Mutating a nanobody against a ribosomal subunit interface protein

The target is a ribosomal subunit interface protein from Sneathia, possibly a single domain of it: MNVIVSGQHLKLTDALREYAIMKCKKVLKYCNNITEVKVMLSVEKTKSEGAVHHASATIYVAGKTINVECKDKSLYSAIDAMLDIMVRQVTKYKEIKNKK

The starting nanobody, numbered sequentially along the chain, is: QVQLQESGGGLVQAGGSLRLSCAASGNTSGIEMMGWYRQAPGKERELVAGILDNGNTAYADSVKGRFTISRDNAKNTVYLQMNSLKPEDTAVYYCAVQAATDDDGLTLEDYWGQGTQVTVSS

Folding the sequences together gives this model.
Amino acid sequence: MNVIVSGQHLKLTDALREYAIMKCKKVLKYCNNITEVKVMLSVEKTKSEGAVHHASATIYVAGKTINVECKDKSLYSAIDAMLDIMVRQVTKYKEIKNKK
Amino acid sequence: QVQLQESGGGLVQAGGSLRLSCAASGNTSGIEMMGWYRQAPGKERELVAGILDNGNTAYADSVKGRFTISRDNAKNTVYLQMNSLKPEDTAVYYCAVQAATDDDGLTLEDYWGQGTQVTVSS
Repeated sequence: MNVIVSGQHLKLTDALREYAIMKCKKVLKYCNNITEVKVMLSVEKTKSEGAVHHASATIYVAGKTINVECKDKSLYSAIDAMLDIMVRQVTKYKEIKNKK
Repeated sequence: QVQLQESGGGLVQAGGSLRLSCAASGNTSGIEMMGWYRQAPGKERELVAGILDNGNTAYADSVKGRFTISRDNAKNTVYLQMNSLKPEDTAVYYCAVQAATDDDGLTLEDYWGQGTQVTVSS
């Protein structure tokens, strides 16, 4: 499984990239036929909330894709929340496949 | 700027234990993550364990259940308790701190310790 991490409107540092990679690799415990995860990290300054930290992922599994996104007060918190959503979505995907 | 002081490495037999510590000083108000990374010869550096400012922890699967990260927020110090050490844990261990360097949190910077050698003999 490949994990590709990209940044938009932010400097993607080595520590941040490795954190995202390690977190995303945990999704394999829940679905071992995932081939690739593409992560996009970004920060957006808003009028009402200040800086909004965004994490999104595209999970490639068996020729299909699962898309996840979340926002939080920091990039690290956004990555953690993204992983929780990823786990729920791949678990739901597996449950649907097992009922067929 | 953040300065890091690491200690605790060394030589230990398999099955043994070591405790690493890393103290952060300087402008520590923007710290969002503290952690331990390691690099073995010929391999890429990898995250071993991290702790966020909200207390959430992260562990590599290869060390989960054997290593424990903790933080003393008053001292801005992170600890890595390494138990049941294996020869494959042999590496240079780096403390890392990631901190926001602007008021809006738009810019994150890495700060790295000098590294400490951990060698686990069989």

Every structure described here, and every gain, loss or tie, is a computed estimate rather than a measurement.

1. The D110L mutant is less likely to bind than the starting design, by the model. Asp110, in the binder's CDR3, hydrogen bonds to target Thr13 and to the backbone of Asp14 and Ala15, where a target helix begins. The first turn of a helix has free backbone NH groups, which suit a carboxylate. Leucine cannot accept their hydrogen bonds, a possible reason for the loss, but the mutant cannot be placed reliably on the target, so its contacts are unknown.

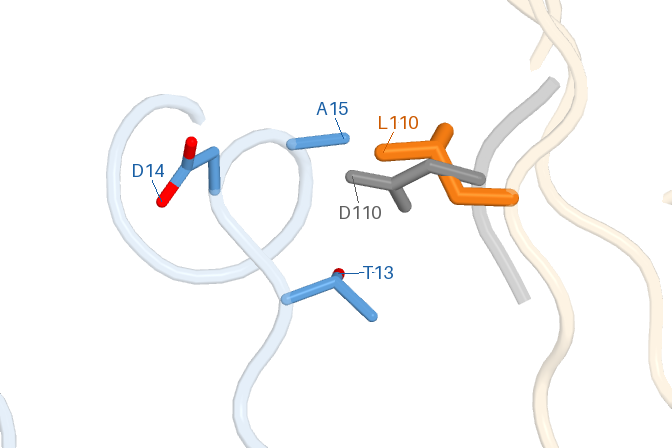
D110L beside target Thr13, Asp14 and Ala15, with the old side chain in gray, the new one in orange and the target's residues in blue. The close-ups each come from a single predicted structure, whose polar contacts are dashed; some don't hold up in repeat predictions, and the text doesn't count them.

2. E32Q/A58S/Y59E comes out ahead of the starting design in the prediction. In CDR1, Glu32 only grazes target Ser74 and Tyr76, whereas the neutral Gln32 rests against Tyr76. In CDR2, Ala58 lies against target Tyr19, while Ser58 contacts Lys23 of the same helix and hydrogen bonds to it. Position 59 keeps its hydrogen bond to target Lys26, which uses the binder's backbone. The added polar contact and closer packing may both help, though no single mutation can be credited. All three are carried forward in the best design so far.

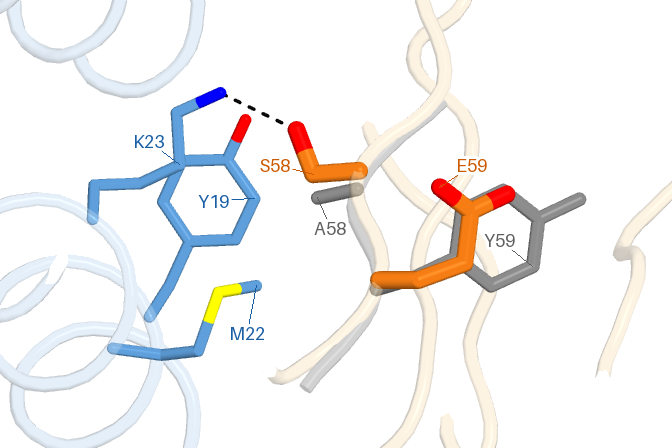
A58S and Y59E, shown with target Tyr19, Met22 and Lys23.

3. D104F leaves the prediction about level with the best design so far. Asp104 in CDR3 forms a salt bridge with Lys45 on a target strand. Phenylalanine gives up the charge pair but lies against Lys45 and Gly50. The added surface contact may compensate, or the salt bridge may be worth little, as is common near solvent. Asp104 is retained.

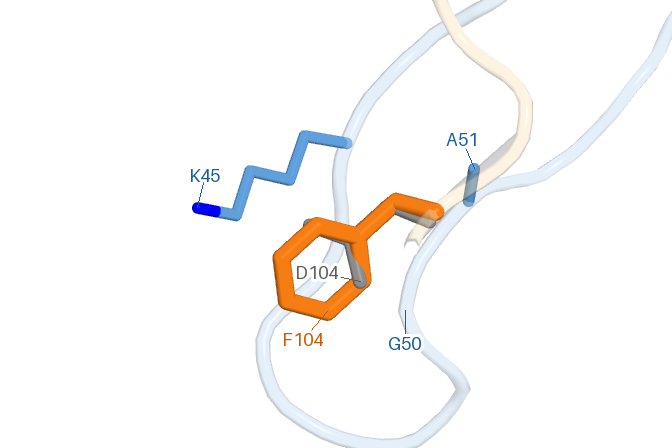
D104F, shown with target Lys45, Gly50 and Ala51.

4. With N54Q/L106A/D110N, the design is much less likely to bind, by the model. Position 54 in CDR2 remains at the fringe, near target Ser77. In CDR3, Ala106 keeps the contact with target Val43, adds Leu10 and makes a backbone hydrogen bond with Lys11. Asn110, however, loses the aspartate's hydrogen bonds and only brushes target residues 13 to 15, and binder Trp112 leaves target Ala15. A weakened hold on the start of the helix is a plausible cause, but this mutant cannot separate the three mutations. None is kept.

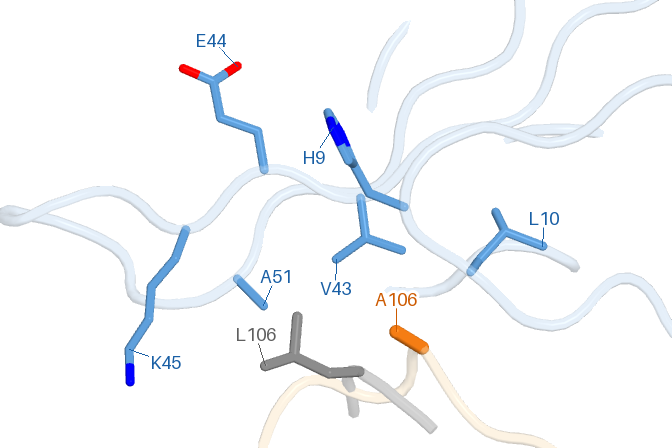
L106A, shown with target residues including Leu10, Val43 and Lys45.

5. The L106S mutant comes out ahead in the prediction. Serine touches target Val43 just as leucine does, while nearby binder Asp104 shifts its packing from target Lys45 to Ala51. These small differences do not clearly explain the gain. Perhaps a smaller, polar side chain lets CDR3 settle more comfortably against the target's strands. Ser106 becomes part of the best design so far.

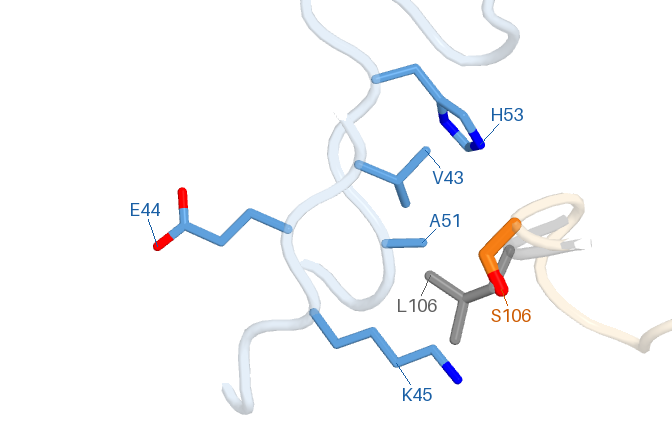
L106S, shown with target residues including Val43, Lys45 and Ala51.

6. L108F makes no appreciable difference to the prediction. Leu108 in CDR3 sits loosely near target Lys11, Thr13, Leu16, Leu75 and Tyr76. The larger phenylalanine makes firmer contact with Leu75, while binder Asp104 loses its contact with target Ala51. There seems to be room for an aromatic ring here, but no net reward for it, and Leu108 stays.

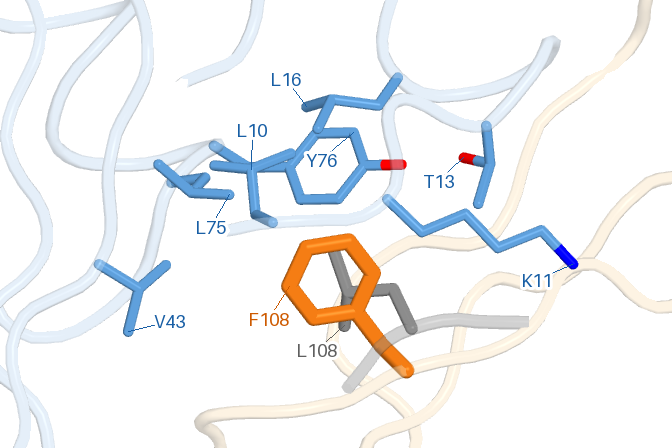
L108F, shown with target residues including Leu16, Leu75 and Tyr76.

7. S106T ties with the best design so far in the prediction. Threonine keeps the hydroxyl, adds a methyl group and still touches target Val43, although binder Asp104 again loses target Ala51. Both small, polar residues appear to suit this position. Ser106 is retained.

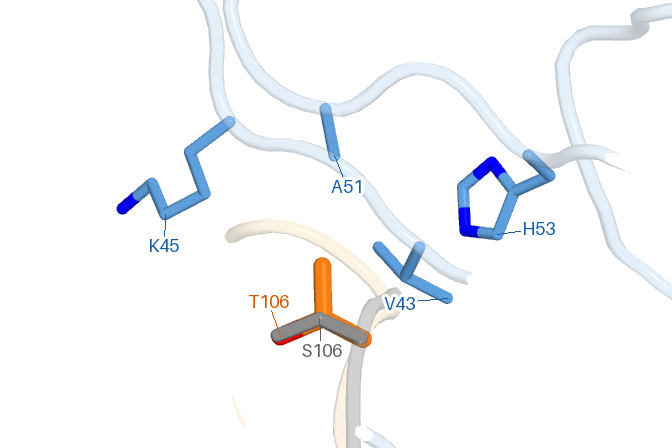
S106T, shown with target Val43, Lys45, Ala51 and His53.

8. The D110S mutant is about as likely to bind as the best design so far, by the model. Serine makes none of the aspartate's hydrogen bonds and only skims target Ala15. In the binder's framework, Tyr37 also loses its hydrogen bond and packing with Ala15, and Arg45 loses its salt bridge with target Asp14. The contacts do not explain why so much can go at no apparent cost, but the result shows that aspartate is not strictly required. Asp110 stays.

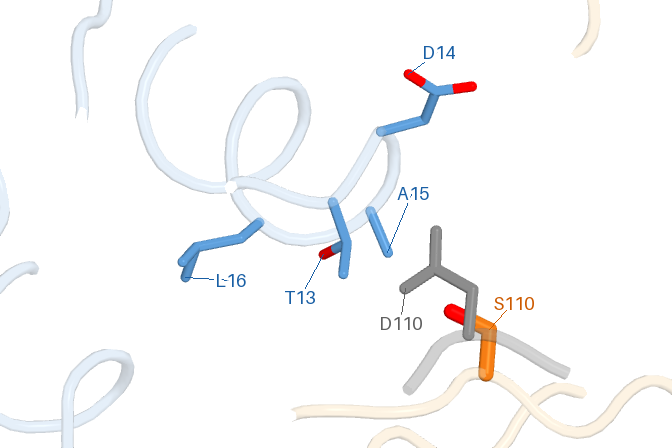
D110S, shown with target Thr13, Asp14, Ala15 and Leu16.

9. D110N comes out far behind in the prediction. Asparagine keeps the hydrogen bond and packing with target Thr13 but loses the bonds to the backbone of Asp14 and Ala15. Since serine also lacks those bonds, their absence cannot be the whole explanation. One inference is that this site accepts a carboxylate or a small residue, but poorly accommodates a neutral group of aspartate's size or larger. The mutation is dropped, and its effect alone could account for the outcome of mutant 4.

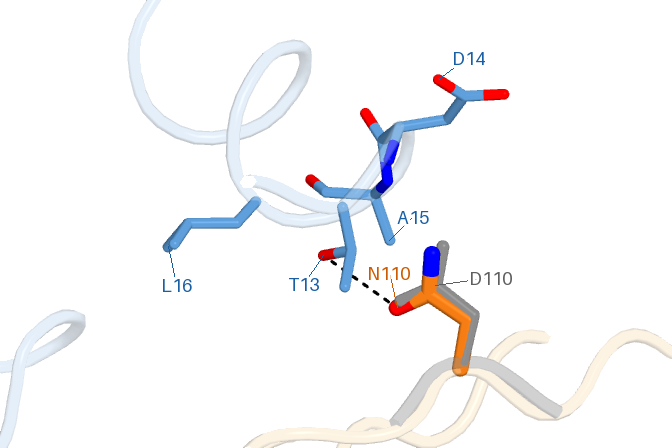
D110N, shown with target Thr13, Asp14, Ala15 and Leu16.

10. L52G makes the design much less likely to bind, by the model. Leu52 in CDR2 lies against target Tyr19 and Tyr76, bridging two helices with its nonpolar side chain. Glycine makes no lasting contact with the target. Binder Asn54 gains a hydrogen bond to target Ser77, but binder Ser58 loses its packing with target Lys23 and binder Gln98 its bond to target Thr13. Leaving the tyrosines uncovered probably loosens the surrounding interface, and Leu52 is kept.

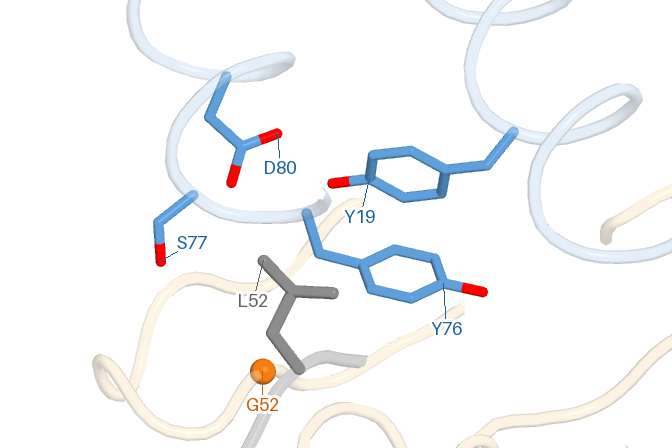
L52G, shown with target Tyr19, Tyr76, Ser77 and Asp80.

11. The L52H mutant also falls far behind in the prediction. Histidine still touches target Tyr76 and forms hydrogen bonds to Tyr19 and Asp80. Binder Ser58 gains a bond to Tyr19 but loses its packing with target Lys23. Burying a polar ring costs it its interactions with water, and the new hydrogen bonds apparently do not make up for the loss of leucine's nonpolar fit. Leu52 remains.

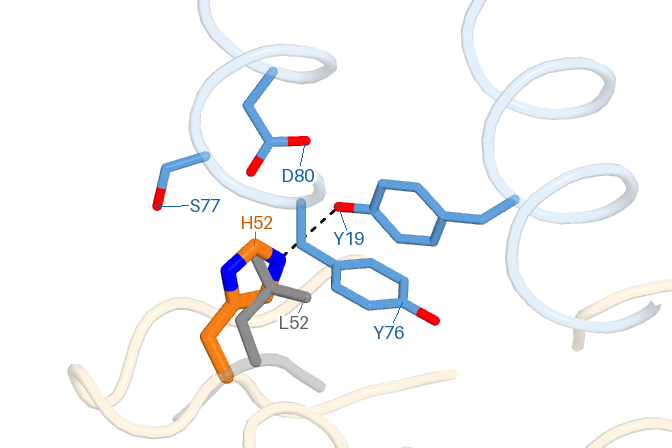
L52H, shown with target Tyr19, Tyr76, Ser77 and Asp80.

12. For E59D/Q98Y/S106W, the model makes binding much less likely. Asp59 preserves the backbone hydrogen bond to target Lys26. In CDR3, Gln98 hydrogen bonds to target Thr13 and Tyr76, whereas Tyr98 touches both, along with Leu16, without those bonds. Trp106 spreads over target Val43, Glu44 and Lys45, while binder Asp104 loses target Ala51 and binder Gly105 loses its backbone bond to target His53. The bulky rings may displace CDR3, though the blame cannot be assigned to one mutation. The set is discarded.

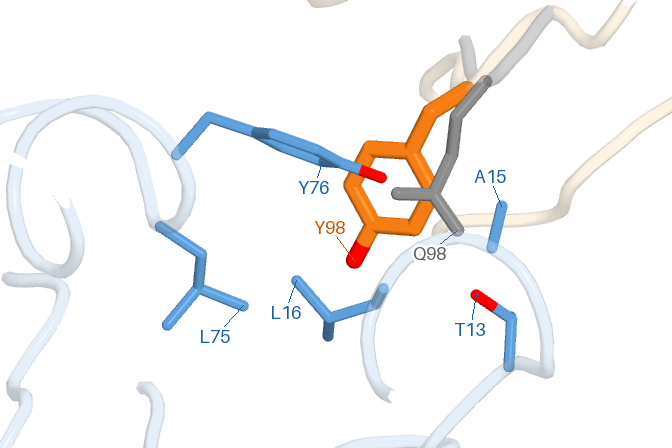
Q98Y, shown with target Thr13, Ala15, Leu16, Leu75 and Tyr76.

13. S58F/E59Y/S106Y comes out far behind the best design so far in the prediction. Phe58 covers target Tyr19, Met22 and Lys23 but gives up serine's hydrogen bond, and binder Met33 loses contact with Tyr19. Tyr59 keeps the backbone bond to target Lys26. Tyr106 lies along target Val43 and Lys45 and bonds to the latter's backbone, yet binder Asp104 and Gly105 again lose target Ala51 and His53, respectively. Large side chains may be winning contacts at their neighbors' expense, although their separate effects are unknown. None is carried forward.

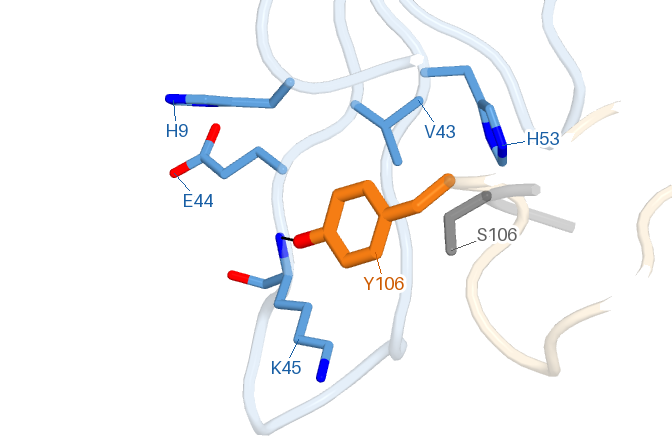
S106Y, shown with target residues including Val43, Lys45 and His53.

14. L108A has a neutral effect in the prediction. Alanine makes only faint contact with target Lys11 and Thr13, and binder Gly105 loses its backbone bond to target His53. Because neither enlarging nor shrinking residue 108 matters much, its side chain probably contributes little. The bond to His53 also appears dispensable here, so its loss is unlikely by itself to explain mutants 12 and 13. Leu108 stays.

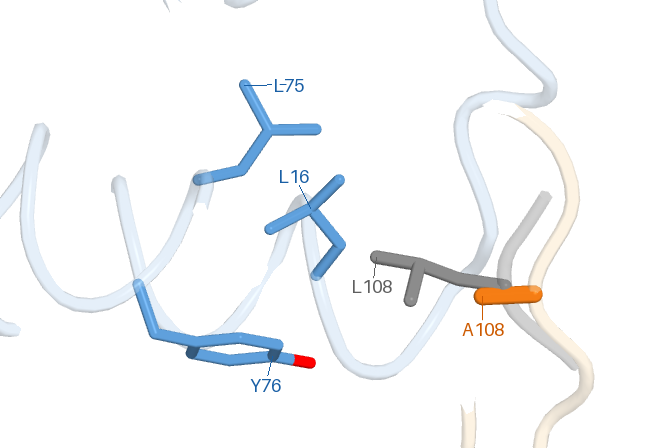
L108A, shown with target Leu16, Leu75 and Tyr76.

15. The L52P mutant is much less likely to bind, by the model. Proline still touches target Tyr19 and Tyr76, and binder Asn54 gains a hydrogen bond to target Asp80, so the contacts alone do not account for the drop. Proline is shorter than leucine, restricts the backbone and lacks an amide hydrogen, any of which could disturb CDR2. Taken with glycine and histidine, it suggests that leucine's shape matters as well as its nonpolar character. Leu52 is retained.

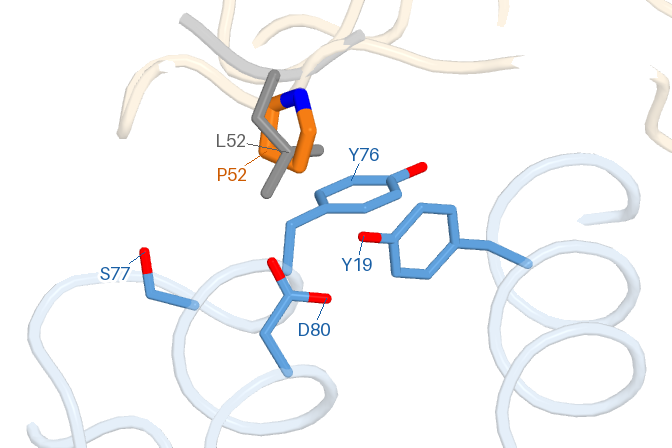
L52P, shown with target Tyr19, Tyr76, Ser77 and Asp80.

16. S58G puts the design far behind in the prediction. Serine's hydrogen bond and packing with target Lys23 disappear, leaving glycine in only glancing contact with Met22 and Lys23. Binder Gln98 also loses its bond to target Thr13. The cost may come from both the missing side chain and the extra flexibility that glycine gives CDR2. Ser58 is kept.

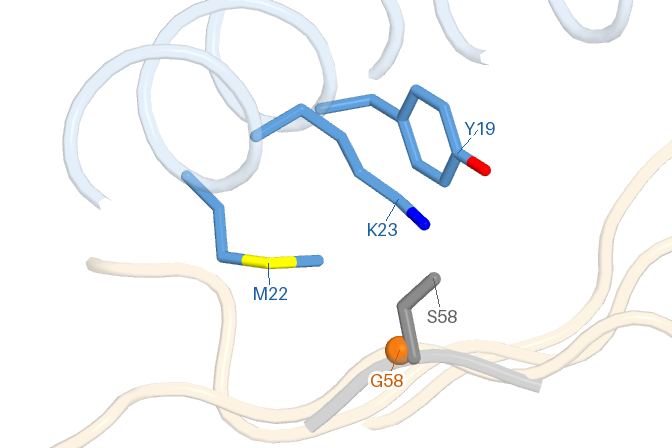
S58G, shown with target Tyr19, Met22 and Lys23.

17. With Q98G, the design is much more likely to bind, by the model. Gln98 hydrogen bonds to target Thr13 and Tyr76 and lies against Ala15 and Leu16, whereas glycine only just reaches Tyr76. Binder Asp110 also loses its bond to Thr13 and comes near the like charge of target Asp14. In return, binder Leu52 gains contact with target Ser77, and binder Trp112 with Asp14. This exchange does not obviously explain so large a gain. Glutamine may crowd the interface, with glycine allowing CDR3 and its neighbors to seat better, a reading consistent with the poor showing of the Tyr98 combination. Gly98 joins the best design so far.

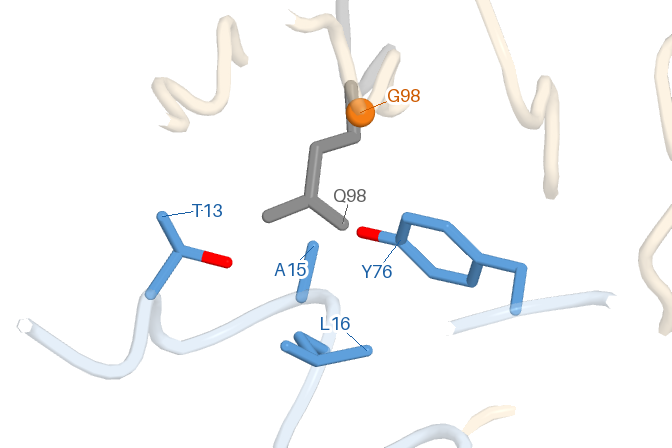
Q98G, shown with target Thr13, Ala15, Leu16 and Tyr76.

18. D110L, now made alongside Gly98, comes out far behind in the prediction. In this background Asp110 no longer bonds to target Thr13, but it still accepts hydrogen bonds from the backbone of Asp14 and Ala15. Leucine would remove both those bonds and the repulsion from Asp14, and as in mutant 1 the model finds no dependable arrangement of the complex. A bulky nonpolar group seems ill suited to the start of this helix. Asp110 remains.

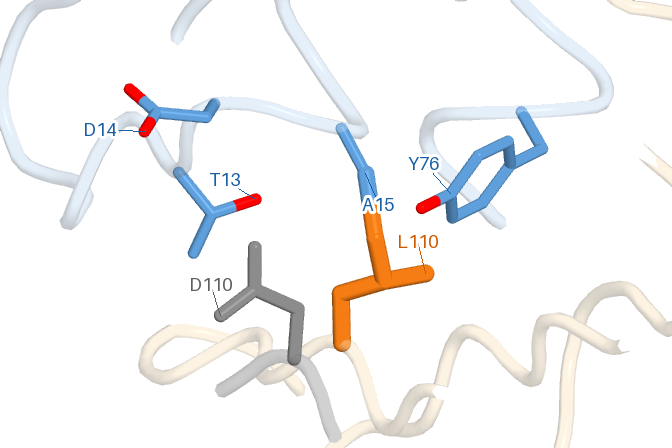
D110L, shown with target Thr13, Asp14, Ala15 and Tyr76.

19. The Q32L/L108Q/D110H mutant is much less likely to bind than the best design so far, by the model. Leu32 touches target Ser74 and Tyr76 as glutamine does, and Gln108 stays peripheral. His110 hydrogen bonds to target Thr13 and Tyr76 but not to the helix backbone. Binder Arg45 loses its salt bridge with target Glu18, and binder Leu52 and Trp112 lose target Ser77 and Asp14, respectively. The leucine and asparagine results make position 110 the likeliest cause, although D110H is not tested alone. The mutations are not kept.

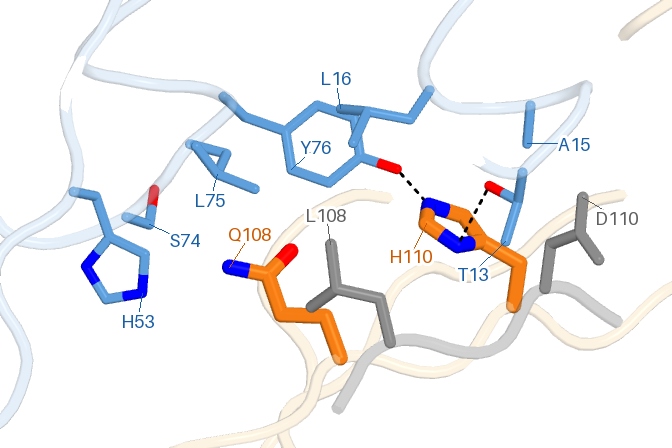
D110H and L108Q, shown with target residues including Thr13, Ala15, Leu75 and Tyr76.

The best design overall is mutant 17, which carries E32Q/A58S/Y59E/Q98G/L106S. It comes out far ahead of the starting design, with a confidently predicted interface.

Its sequence is: QVQLQESGGGLVQAGGSLRLSCAASGNTSGIQMMGWYRQAPGKERELVAGILDNGNTSEADSVKGRFTISRDNAKNTVYLQMNSLKPEDTAVYYCAVGAATDDDGSTLEDYWGQGTQVTVSS

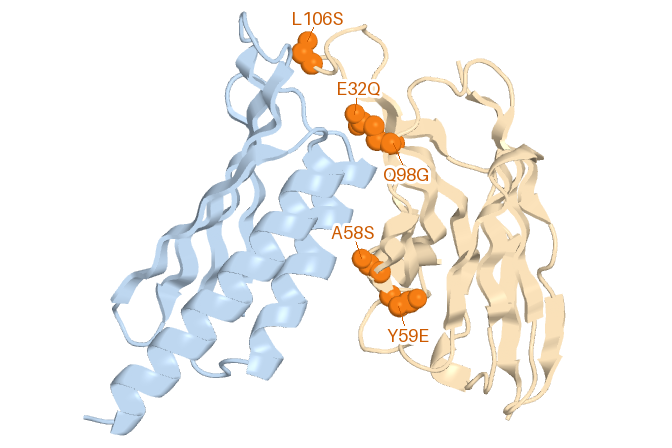
The final complex, with the target in pale blue, the binder in pale orange and the side chains that differ from the start as orange spheres.

Against this target, the predictions favor nonpolar cover for Tyr19 and Tyr76, supplied by binder Leu52 with Met33 and Leu47 alongside. They favor serine at binder position 58, hydrogen bonded to target Lys23, and aspartate at 110, facing the backbone of target Asp14 and Ala15, although serine is tolerated at 110 in the Gln98 background. In CDR3 they prefer glycine at 98 and a small, polar residue, serine or threonine, at 106 beside target Val43. Binder positions 104 and 108 appear permissive. The framework completes the modelled interface, with Tyr37 and Trp112 against target Ala15, Arg45 paired with target Asp14 and Glu18, and Asp61 with target Lys26 and Lys29, though none of these is tested by mutation.

The predictions disfavor glycine, histidine or proline at binder position 52, glycine at 58, and leucine or asparagine at 110. Large aromatic residues at 58, 98 and 106, and histidine at 110, also look unpromising, but appear only in combinations. Throughout, the model seems to reward side chains that fit the available space more than those that simply add contacts.